# Substitutions in a nanobody against a NIPSNAP protein

The target was a bacterial NIPSNAP domain-containing protein.

Target sequence: MYVIREVLNCKPGKVRQMVEKFRSISTVLKEMGQEPLRVLTDVTGEPYWTIVAEARVEKIDDFFAMEQNLMTNETLRKTMADYHDLVDRGRREIYRLES

Starting nanobody, numbered sequentially rather than by an antibody scheme: QVQLQESGGGLVQAGGSLRLSCAASGSTSRIEFMGWYRQAPGKQRELLASISRSGYTIYADSVKDRFTISRDNAKNTVYLQINSLKPEDTAVYYCNSAESLYFFGYKEYWGQGTQVTVSS

A model of the two together, with the target as the first chain:
Amino acid sequence: MYVIREVLNCKPGKVRQMVEKFRSISTVLKEMGQEPLRVLTDVTGEPYWTIVAEARVEKIDDFFAMEQNLMTNETLRKTMADYHDLVDRGRREIYRLES
Amino acid sequence: QVQLQESGGGLVQAGGSLRLSCAASGSTSRIEFMGWYRQAPGKQRELLASISRSGYTIYADSVKDRFTISRDNAKNTVYLQINSLKPEDTAVYYCNSAESLYFFGYKEYWGQGTQVTVSS
């Protein structure tokens, strides 16, 4: 079991919009019979305006298949259209779940 | 930016086959997904097939027995083999590519389309 974590540094004041976008993704995941994303925002440690989104998958290839299926979803294509205007940078972290 | 150019469309008799090609040019190194859509007059555009850089494929149920998507990453080219063609397959066929940006974020590019006409 793996956790795929995206850590995104949003532009000042844009974190709320990103939270709503990840909630929309989670709604589509539930419709597909999958777990919603875990969505976190910074309290301390990371810079201000940080959002974290996590997905759990059994195999890493399952994440890429899920991503490809979501990219063909028309509702998400509209929702995500301005995504790059809200984010300055990001990183992907992959962890093995040990418990 | 990315430019997409389709080719291989045309007129074909029912039961025939065509191989569509789509070449990507420009800033192609970040293209993760390439795919094919079609749109008949007065209808909504529909997904036919999508293929990832690693070769993972998705097909619409309506075509999965007759259509095959493939990709040559060295040439930045995606292909759609369309077999056992029916008059109902008559449409403009569009190539699509997607650059994965961040978690479910993407930037899409579309070709101009190529006409496929299937006569009885």
């Amino acid at each position: 079991m793996y956790v795929i974590r995206e850590v995104l540094n949003c532009k000042p004041g844009k974190v709320r919009q990103m939270v709503e976008k990840f909630r929309s993704i989670s709604t589509v995941l539930k419709e597909m019979g999958q777990e919603p994303l875990r969505v976190l925002t910074d309290v301390t440690g990371e810079p201000y305006w940080t959002i974290v989104a996590e997905a759990r998958v059994e195999k890493i290839d399952d994440f890429f298949a899920m991503e490809q299926n979501l990219m063909t979803n028309e509702t998400l294509r509209k929702t995500m259209a301005d995504y790059h205007d809200l984010v300055d940078r990001g990183r992907r972290e992959i962890y093995r779940l040990e418990s | 930016q990315v430019q997409l150019q389709e080719s291989g469309g045309g007129l074909v008799q029912a039961g025939g086959s065509l191989r569509l090609s789509c070449a990507a040019s420009g800033s192609t190194s970040r293209i993760e997904f390439m795919g094919w859509y079609r749109q008949a007059p007065g209808k909504q555009r529909e997904l036919l097939a999508s293929i990832s850089r690693s070769g993972y494929t998705i097909y619409a149920d309506s075509v999965k027995d007759r259509f095959t998507i493939s990709r040559d990453n060295a040439k930045n080219t995606v292909y759609l083999q369309i077999n056992s063609l029916k008059p109902e397959d008559t449409a403009v066929y569009y190539c699509n590519s997607a650059e994965s940006l961040y978690f479910f974020g993407y930037k899409e590019y579309w070709g101009q389309g190529t006409q496929v006409t299937v006569s009885s």

Every structure and every change in binding described here was computed, not measured.

## Round 1: Leu101→Ile

Leu101, in the binder's CDR3 loop, rested against the target's His84. With Leu101→Ile, the binder was predicted to bind about as before, so the starting design remained the running best.

Isoleucine kept the His84 contact, and the binder's Ala98 picked up the target's Met71. The two isomers probably offered much the same hydrophobic surface.

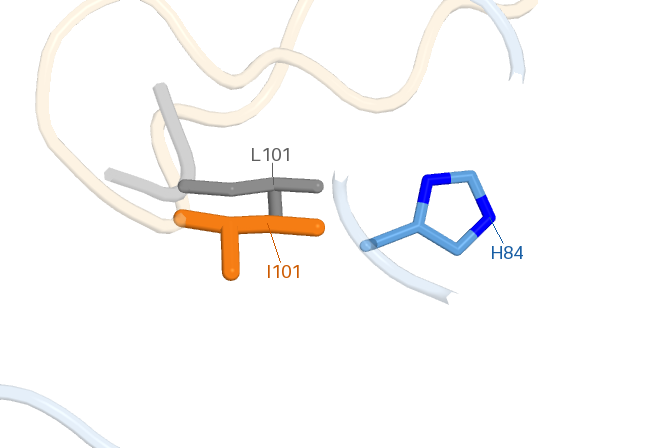
Leu101→Ile beside target His84, with the old side chain in gray, the new one in orange and the target in blue. Throughout, dashed lines are the polar contacts of just the one model drawn; the description keeps to bonds found in a majority of the models.

## Round 2: Phe33→Val

Phe33, in CDR1, lay against the target's helical residues Gln68 and Met71. The binder with Phe33→Val was expected to bind about as avidly as the running best, and was set aside.

Valine reached both residues, suggesting that a small nonpolar group could supply this packing as well as a ring.

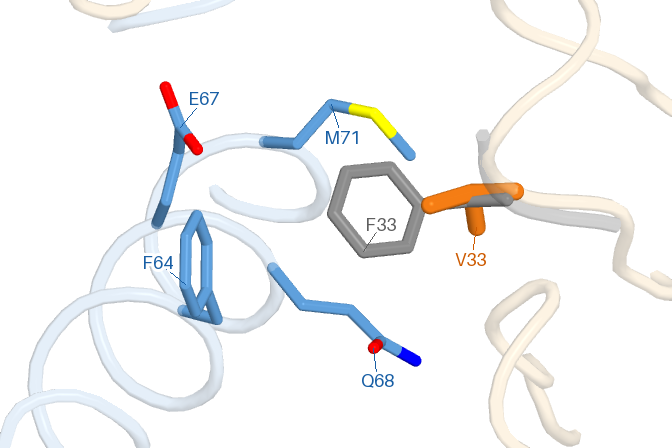
Phe33→Val with target Phe64, Glu67, Gln68 and Met71.

## Round 3: Ile51→Ser, Tyr102→Trp and Phe103→Val

Ile51, in CDR2, only grazed the target's Gln68. In CDR3, Tyr102 touched target Leu8, Tyr83, Val87, Arg89 and Gly90. Its neighbor Phe103 packed against target Glu6, Leu37, Ala53 and Phe63, with backbone hydrogen bonds to Glu6 and Tyr83. The triple variant's predicted binding was judged worse than that of the running best, and it was dropped.

No reliable model of the complex emerged. A larger ring at 102 or a missing ring at 103 may have spoiled the fit, but neither was tested alone.

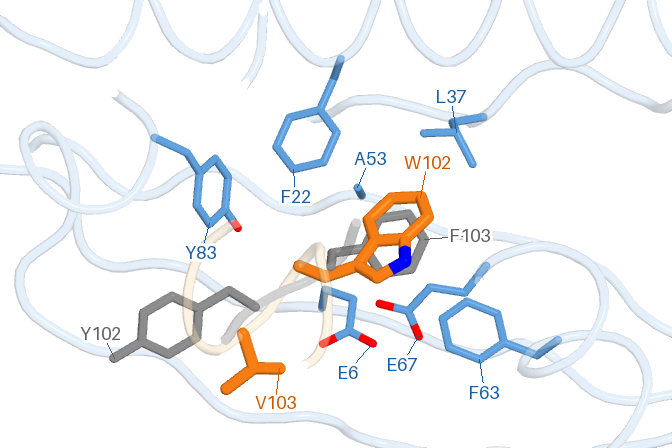
Tyr102→Trp and Phe103→Val with target Glu6, Phe22, Leu37, Phe63 and Tyr83.

## Round 4: Phe33→Leu, Ser50→Asp and Tyr106→Lys

The binder's Phe33 touched target Gln68 and Met71, Ser50 in CDR2 hydrogen-bonded to that Gln68, and Tyr106 in CDR3 leaned on that Met71. With all three substitutions, predicted affinity decreased, and none was kept.

The variant could not be placed on the target with confidence. Burying new charges may have been costly, since charged groups give up water reluctantly, but the blame could not be apportioned.

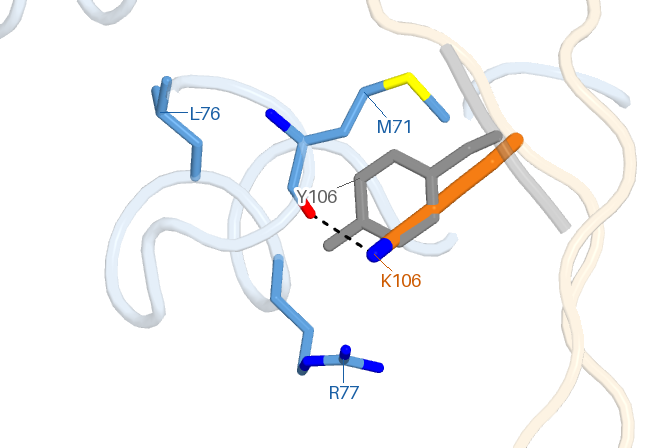
Tyr106→Lys with target Met71, Leu76 and Arg77.

## Round 5: Tyr106→Met

The binder's Tyr106 had the target's Met71 as its only packing partner. Under Tyr106→Met, the modelled interface became stronger, and this variant became the running best.

Methionine packed against target Glu67 as well as Met71 and made a backbone hydrogen bond to His84. In CDR1, Glu32 and Phe33 now met target Phe64, and Phe33 also reached Glu67. A flexible nonpolar chain probably followed the helical surface better than a rigid ring, letting the neighboring loop settle too.

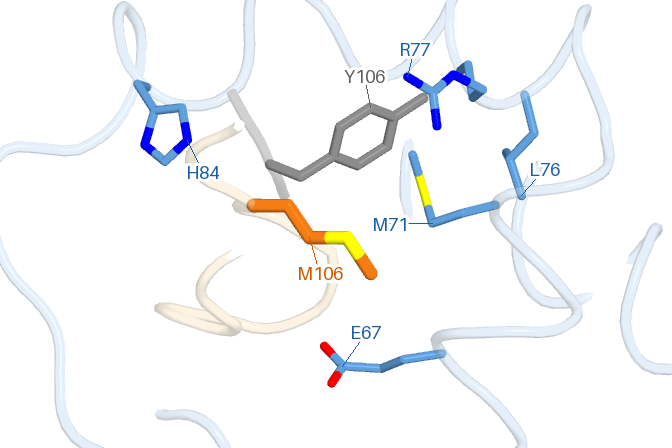
Tyr106→Met with target Glu67, Met71, Leu76, Arg77 and His84.

## Round 6: Ser100→Tyr

Ser100, in CDR3, touched the target's Phe64 and hydrogen-bonded to its Glu67 and Arg92. Ser100→Tyr was predicted to make binding far worse, so serine stayed.

The variant had no dependable bound structure. Serine's short side chain had sat between a helix and a strand of the target, where tyrosine was probably too bulky to preserve those bonds.

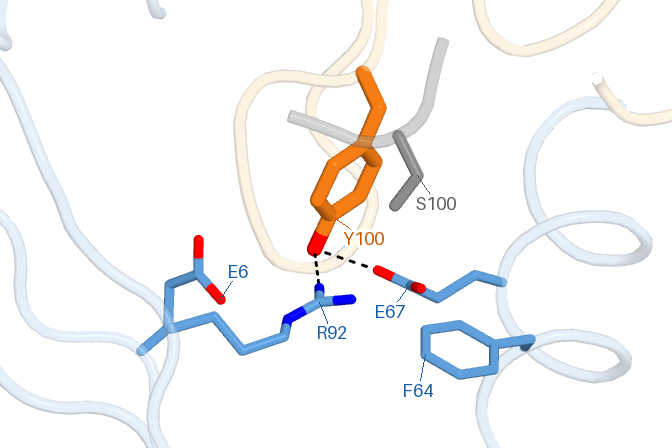
Ser100→Tyr with target Glu6, Phe64, Glu67 and Arg92.

## Round 7: Tyr56→Phe

Tyr56, in CDR2, covered the target's Ala65 and made a backbone hydrogen bond to its Gln68. The binder with Tyr56→Phe was expected to bind far less avidly than the running best, and was discarded.

Its position on the target was uncertain. Only a hydroxyl had been removed, so a polar tip may have mattered here, although the old contacts did not explain so large a loss.

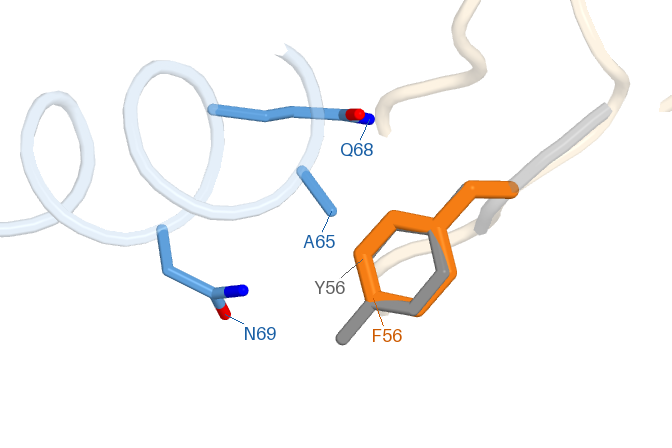
Tyr56→Phe, with the variant laid onto the earlier design's pose, beside target Ala65, Gln68 and Asn69.

## Round 8: Glu32→Tyr, Leu101→Ile and Phe103→Leu

The binder's Glu32 touched target Phe64, while its Leu101 brushed target Glu6, His84 and Arg92. Its Phe103, still bonded through the backbone, sat among target Glu6, Phe22, Leu37, Ala53, Ala55 and Phe63. Compared with the running best, the variant's computed binding was judged worse, and it was not kept.

No trustworthy pose was found. Leu101→Ile had been neutral in the starting design, which pointed toward the other substitutions. Leucine may have underfilled the pocket around position 103, though Glu32→Tyr could also have contributed.

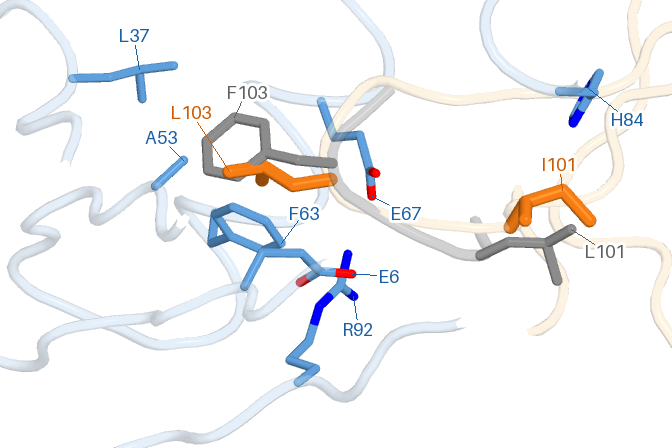
Phe103→Leu and Leu101→Ile with target Glu6, Leu37, Phe63, His84 and Arg92.

## Round 9: Phe103→Asp

The binder's Phe103 occupied that largely hydrophobic pocket, next to the target's acidic Glu6. With Phe103→Asp, affinity was predicted to fall sharply, and phenylalanine was retained.

The new contacts could not be modelled reliably. Aspartate probably paid twice, by giving up the ring's packing and by bringing a negative charge into nonpolar surroundings near a glutamate.

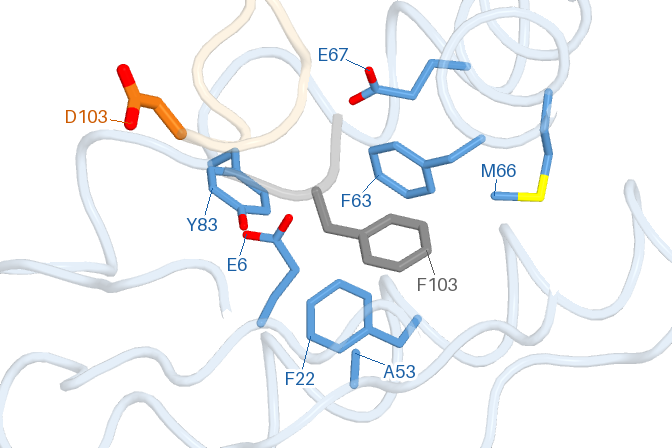
Phe103→Asp, with the variant laid onto the earlier design's pose, among target Glu6, Phe22, Ala53, Phe63 and Tyr83.

## Round 10: Tyr102→Phe

The binder's Tyr102 lay across target Leu8, Tyr83, Arg89 and Gly90. Under Tyr102→Phe, the predicted interface became neither clearly stronger nor weaker, and tyrosine stayed.

Phenylalanine only skimmed target Tyr83 and Arg92, and the binder's Met106 lost its backbone bond to target His84. These losses cost surprisingly little, so the contacts alone did not explain the result.

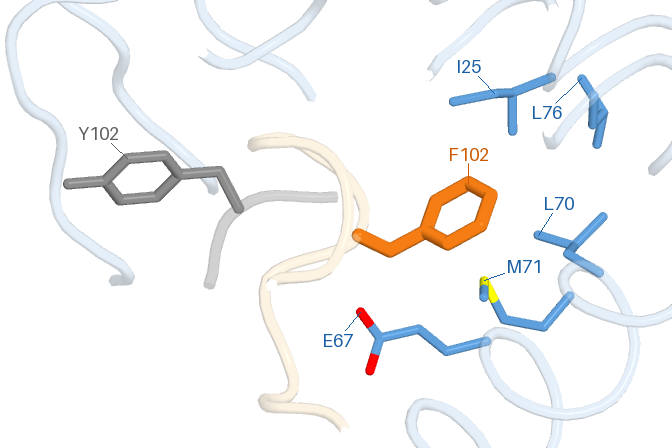
Tyr102→Phe, with the old binder laid onto the new pose, near target Ile25, Glu67, Leu70, Met71 and Leu76.

## Round 11: Leu101→Met

The binder's Leu101 made only glancing contact with target Glu6, His84 and Arg92. Leu101→Met made no appreciable difference to predicted binding and was not adopted.

Methionine likewise just brushed Glu6 and Arg92. Together with round 1, this suggested a loosely held position that accepted nonpolar chains of similar size.

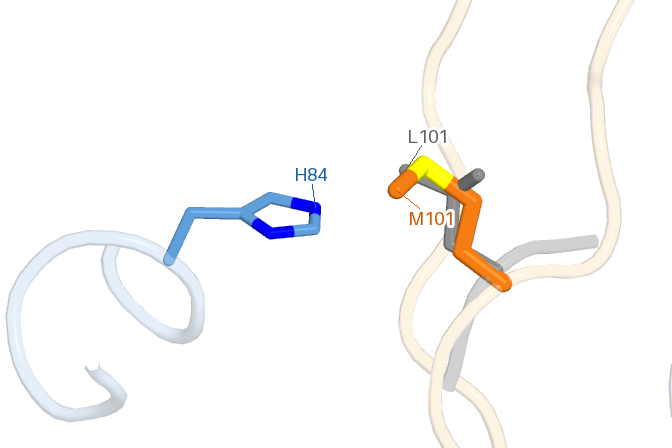
Leu101→Met beside target His84.

## Round 12: Tyr56→Gln

The binder's Tyr56 still rested on target Ala65, with its backbone bonded to Gln68. The binder with Tyr56→Gln was expected to bind about as avidly as the running best, which stayed in place.

Glutamine preserved both contacts, and the binder's Ser100 gained a backbone hydrogen bond to target Arg92. Since glutamine was tolerated and phenylalanine was not, a polar end probably mattered more here than an aromatic ring.

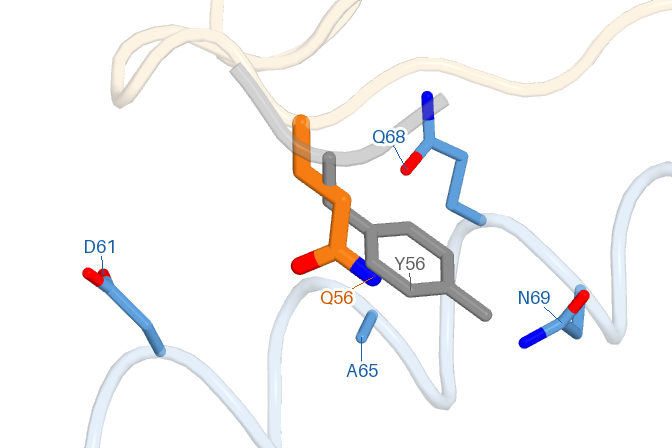
Tyr56→Gln with target Asp61, Ala65, Gln68 and Asn69.

## Round 13: Glu32→Ser, Ser52→His and Ser100→Met

The binder's Glu32 and Ser100 both touched target Phe64, with Ser100 also bonding to target Glu67 and Arg92. Ser52, in CDR2, scarcely reached target Gln68. The variant's predicted binding was judged far worse than that of the running best, and it was rejected.

No convincing bound arrangement emerged. Losing the small hydroxyl side chain at 100 was a plausible cause, in keeping with round 6, but the other substitutions could not be cleared.

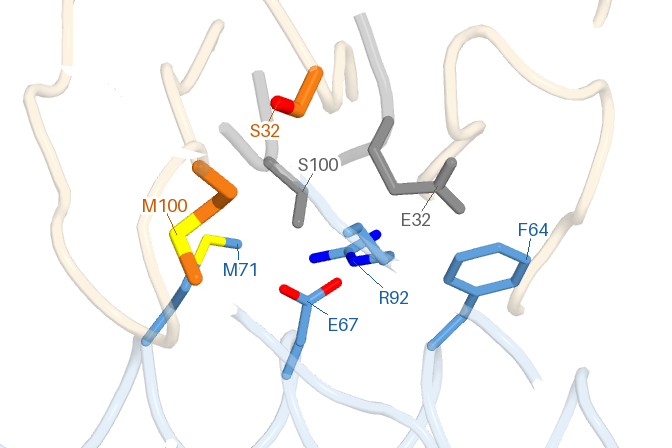
Ser100→Met and Glu32→Ser with target Phe64, Glu67, Met71 and Arg92.

## Round 14: Phe33→Tyr, Phe104→Met and Gly105→Lys

The binder's Phe33 packed against target Phe64, Glu67 and Gln68. In CDR3, Phe104 touched target Ile25, Glu67 and Leu70, with a backbone bond to Glu67, while Gly105 grazed target Tyr83 and His84. With these substitutions, predicted affinity increased greatly, and all three entered the running best.

Tyr33 kept its packing and added hydrogen bonds to target Glu67 and the backbone of Phe64. Met104 kept the backbone bond and lay against target Ile25, Leu70 and Met71, while Lys105 leaned on His84. Elsewhere, binder Ser54 met target Asp61, binder Tyr56 met target Asn69, and binder Ser100 gained a backbone bond to target Arg92. Some contacts with target Gln68 and Ala53 were lost.

The new hydroxyl, the pliable methionine and lysine's long chain may each have helped, but the gain could only be credited to the set.

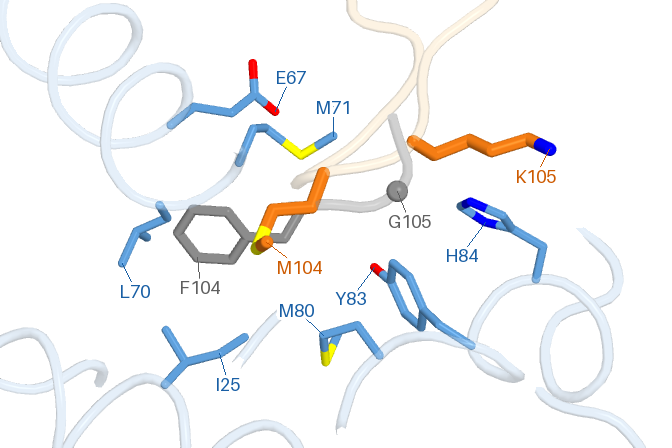
Phe104→Met and Gly105→Lys with target Ile25, Glu67, Leu70, Met71 and His84.

## Round 15: Met104→Phe, Lys105→Asp and Met106→Phe

The binder's Met104 touched target Ile25, Leu70 and Met71 and bonded to Glu67 through its backbone. Its Lys105 rested on target His84, and its Met106 on target Glu67 and Met71. Under the three substitutions, the modelled interface became weaker, and the running best stood.

Phe104 touched target Ile25, Leu70, Leu76 and Met80 but lost the backbone bond. Asp105 met target Tyr83 and hydrogen-bonded to His84, while Phe106 kept methionine's partners. The binder's Tyr102 gained contacts and its Glu108 formed a salt bridge with target Arg77, whereas its Tyr56 left target Asn69 and its Ser100 lost the backbone bond to Arg92. Stiffer rings may have shifted the loop at a cost the new contacts did not repay, though the charge reversal could also have mattered.

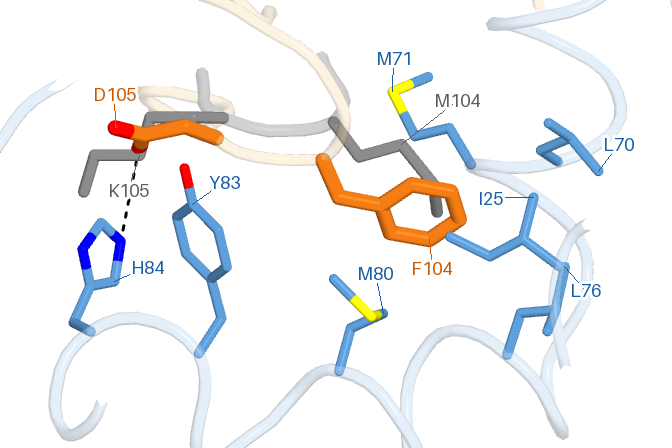
Met104→Phe and Lys105→Asp with target Ile25, Leu70, Leu76, Met80, Tyr83 and His84.

## Round 16: Ser52→Asn

The binder's Ser52 was only just within reach of target Gln68. Ser52→Asn left predicted binding much the same and was not carried forward.

Asparagine packed against Gln68 and hydrogen-bonded to it. That bond may simply have replaced one with water, yielding little net gain.

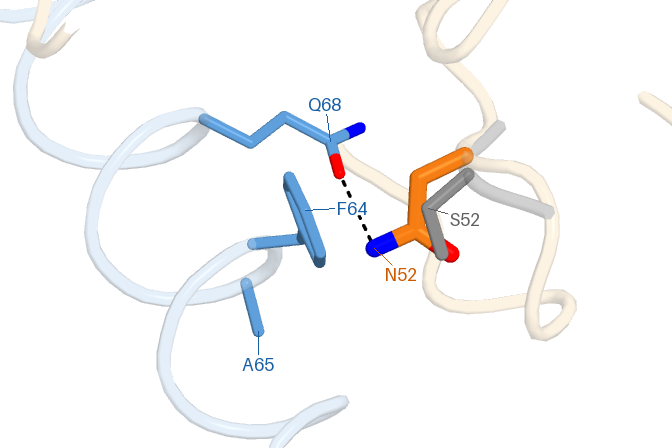
Ser52→Asn with target Phe64, Ala65 and Gln68.

## Round 17: Ile58→Val

Ile58, in CDR2, lay along the target's helical Gln68, Asn69 and Thr72. The binder with Ile58→Val was expected to bind about as avidly as the running best, so isoleucine remained.

Valine, one carbon smaller, kept Gln68 and Thr72 but lost Asn69, a contact that apparently contributed little.

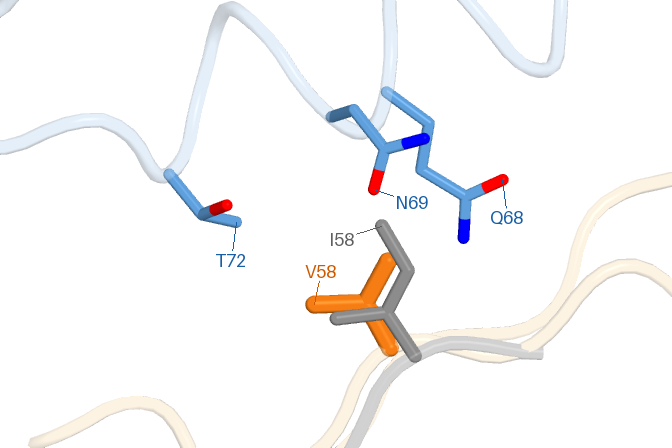
Ile58→Val with target Gln68, Asn69 and Thr72.

## Round 18: Glu108→Trp

Glu108, in CDR3, had no lasting contact with the target in the running best. The Glu108→Trp variant's predicted binding was judged better, and it became the running best.

Tryptophan found no consistent partner on the target either, so the contacts did not explain the gain. An indirect effect on the loop's shape was one possibility.

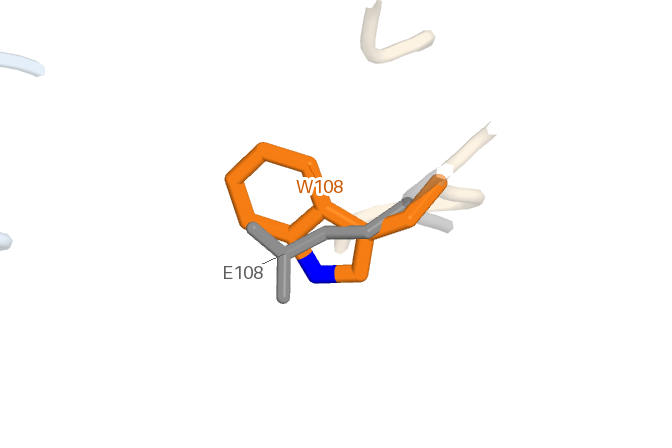
Glu108→Trp, with no target residue close enough to be drawn.

## The final design and what the predictions favored

The overall best design carried Phe33→Tyr, Phe104→Met, Gly105→Lys, Tyr106→Met and Glu108→Trp. It was predicted to bind far better than the starting nanobody, and its interface was modelled with confidence.

Final sequence: QVQLQESGGGLVQAGGSLRLSCAASGSTSRIEYMGWYRQAPGKQRELLASISRSGYTIYADSVKDRFTISRDNAKNTVYLQINSLKPEDTAVYYCNSAESLYFMKMKWYWGQGTQVTVSS

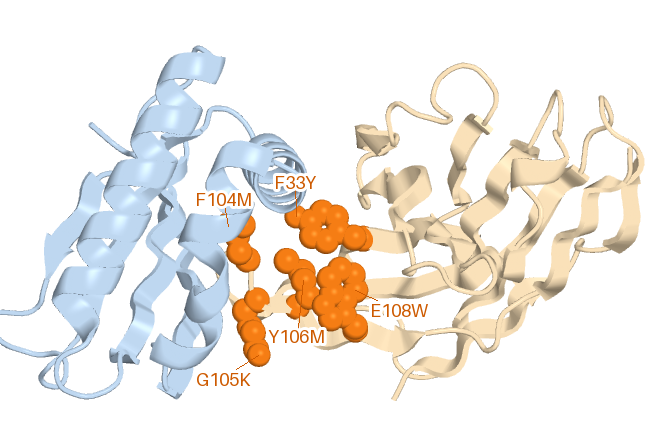
The whole final complex, with the target in pale blue, the binder in pale orange and the side chains that differ from the start as orange spheres.

The predictions favored a binder anchored by CDR3. Position 100 suited a small serine bonding to target Glu67 and Arg92. Position 103 suited phenylalanine, which ended among target Phe22, Ile25, Phe63 and Leu70 with its backbone bonded to Glu6 and Tyr83. Flexible methionines at 104 and 106 fitted around target Met71, and lysine at 105 rested on target His84, although of these only the change at 106 was tested alone. Tryptophan was preferred to glutamate at 108 for reasons that remained unclear.

Along the target's helix from Phe64 to Asn69, the favored binder combined packing with hydrogen bonding, using tyrosine at 33, serine at 50 and a polar-tipped residue at 56. Conservative changes at binder positions 52, 58, 101 and 102 made little predicted difference, even when they added or removed contacts. The clearest things to avoid were bulk at 100, a negative charge in place of the ring at 103, and a purely nonpolar ring at 56.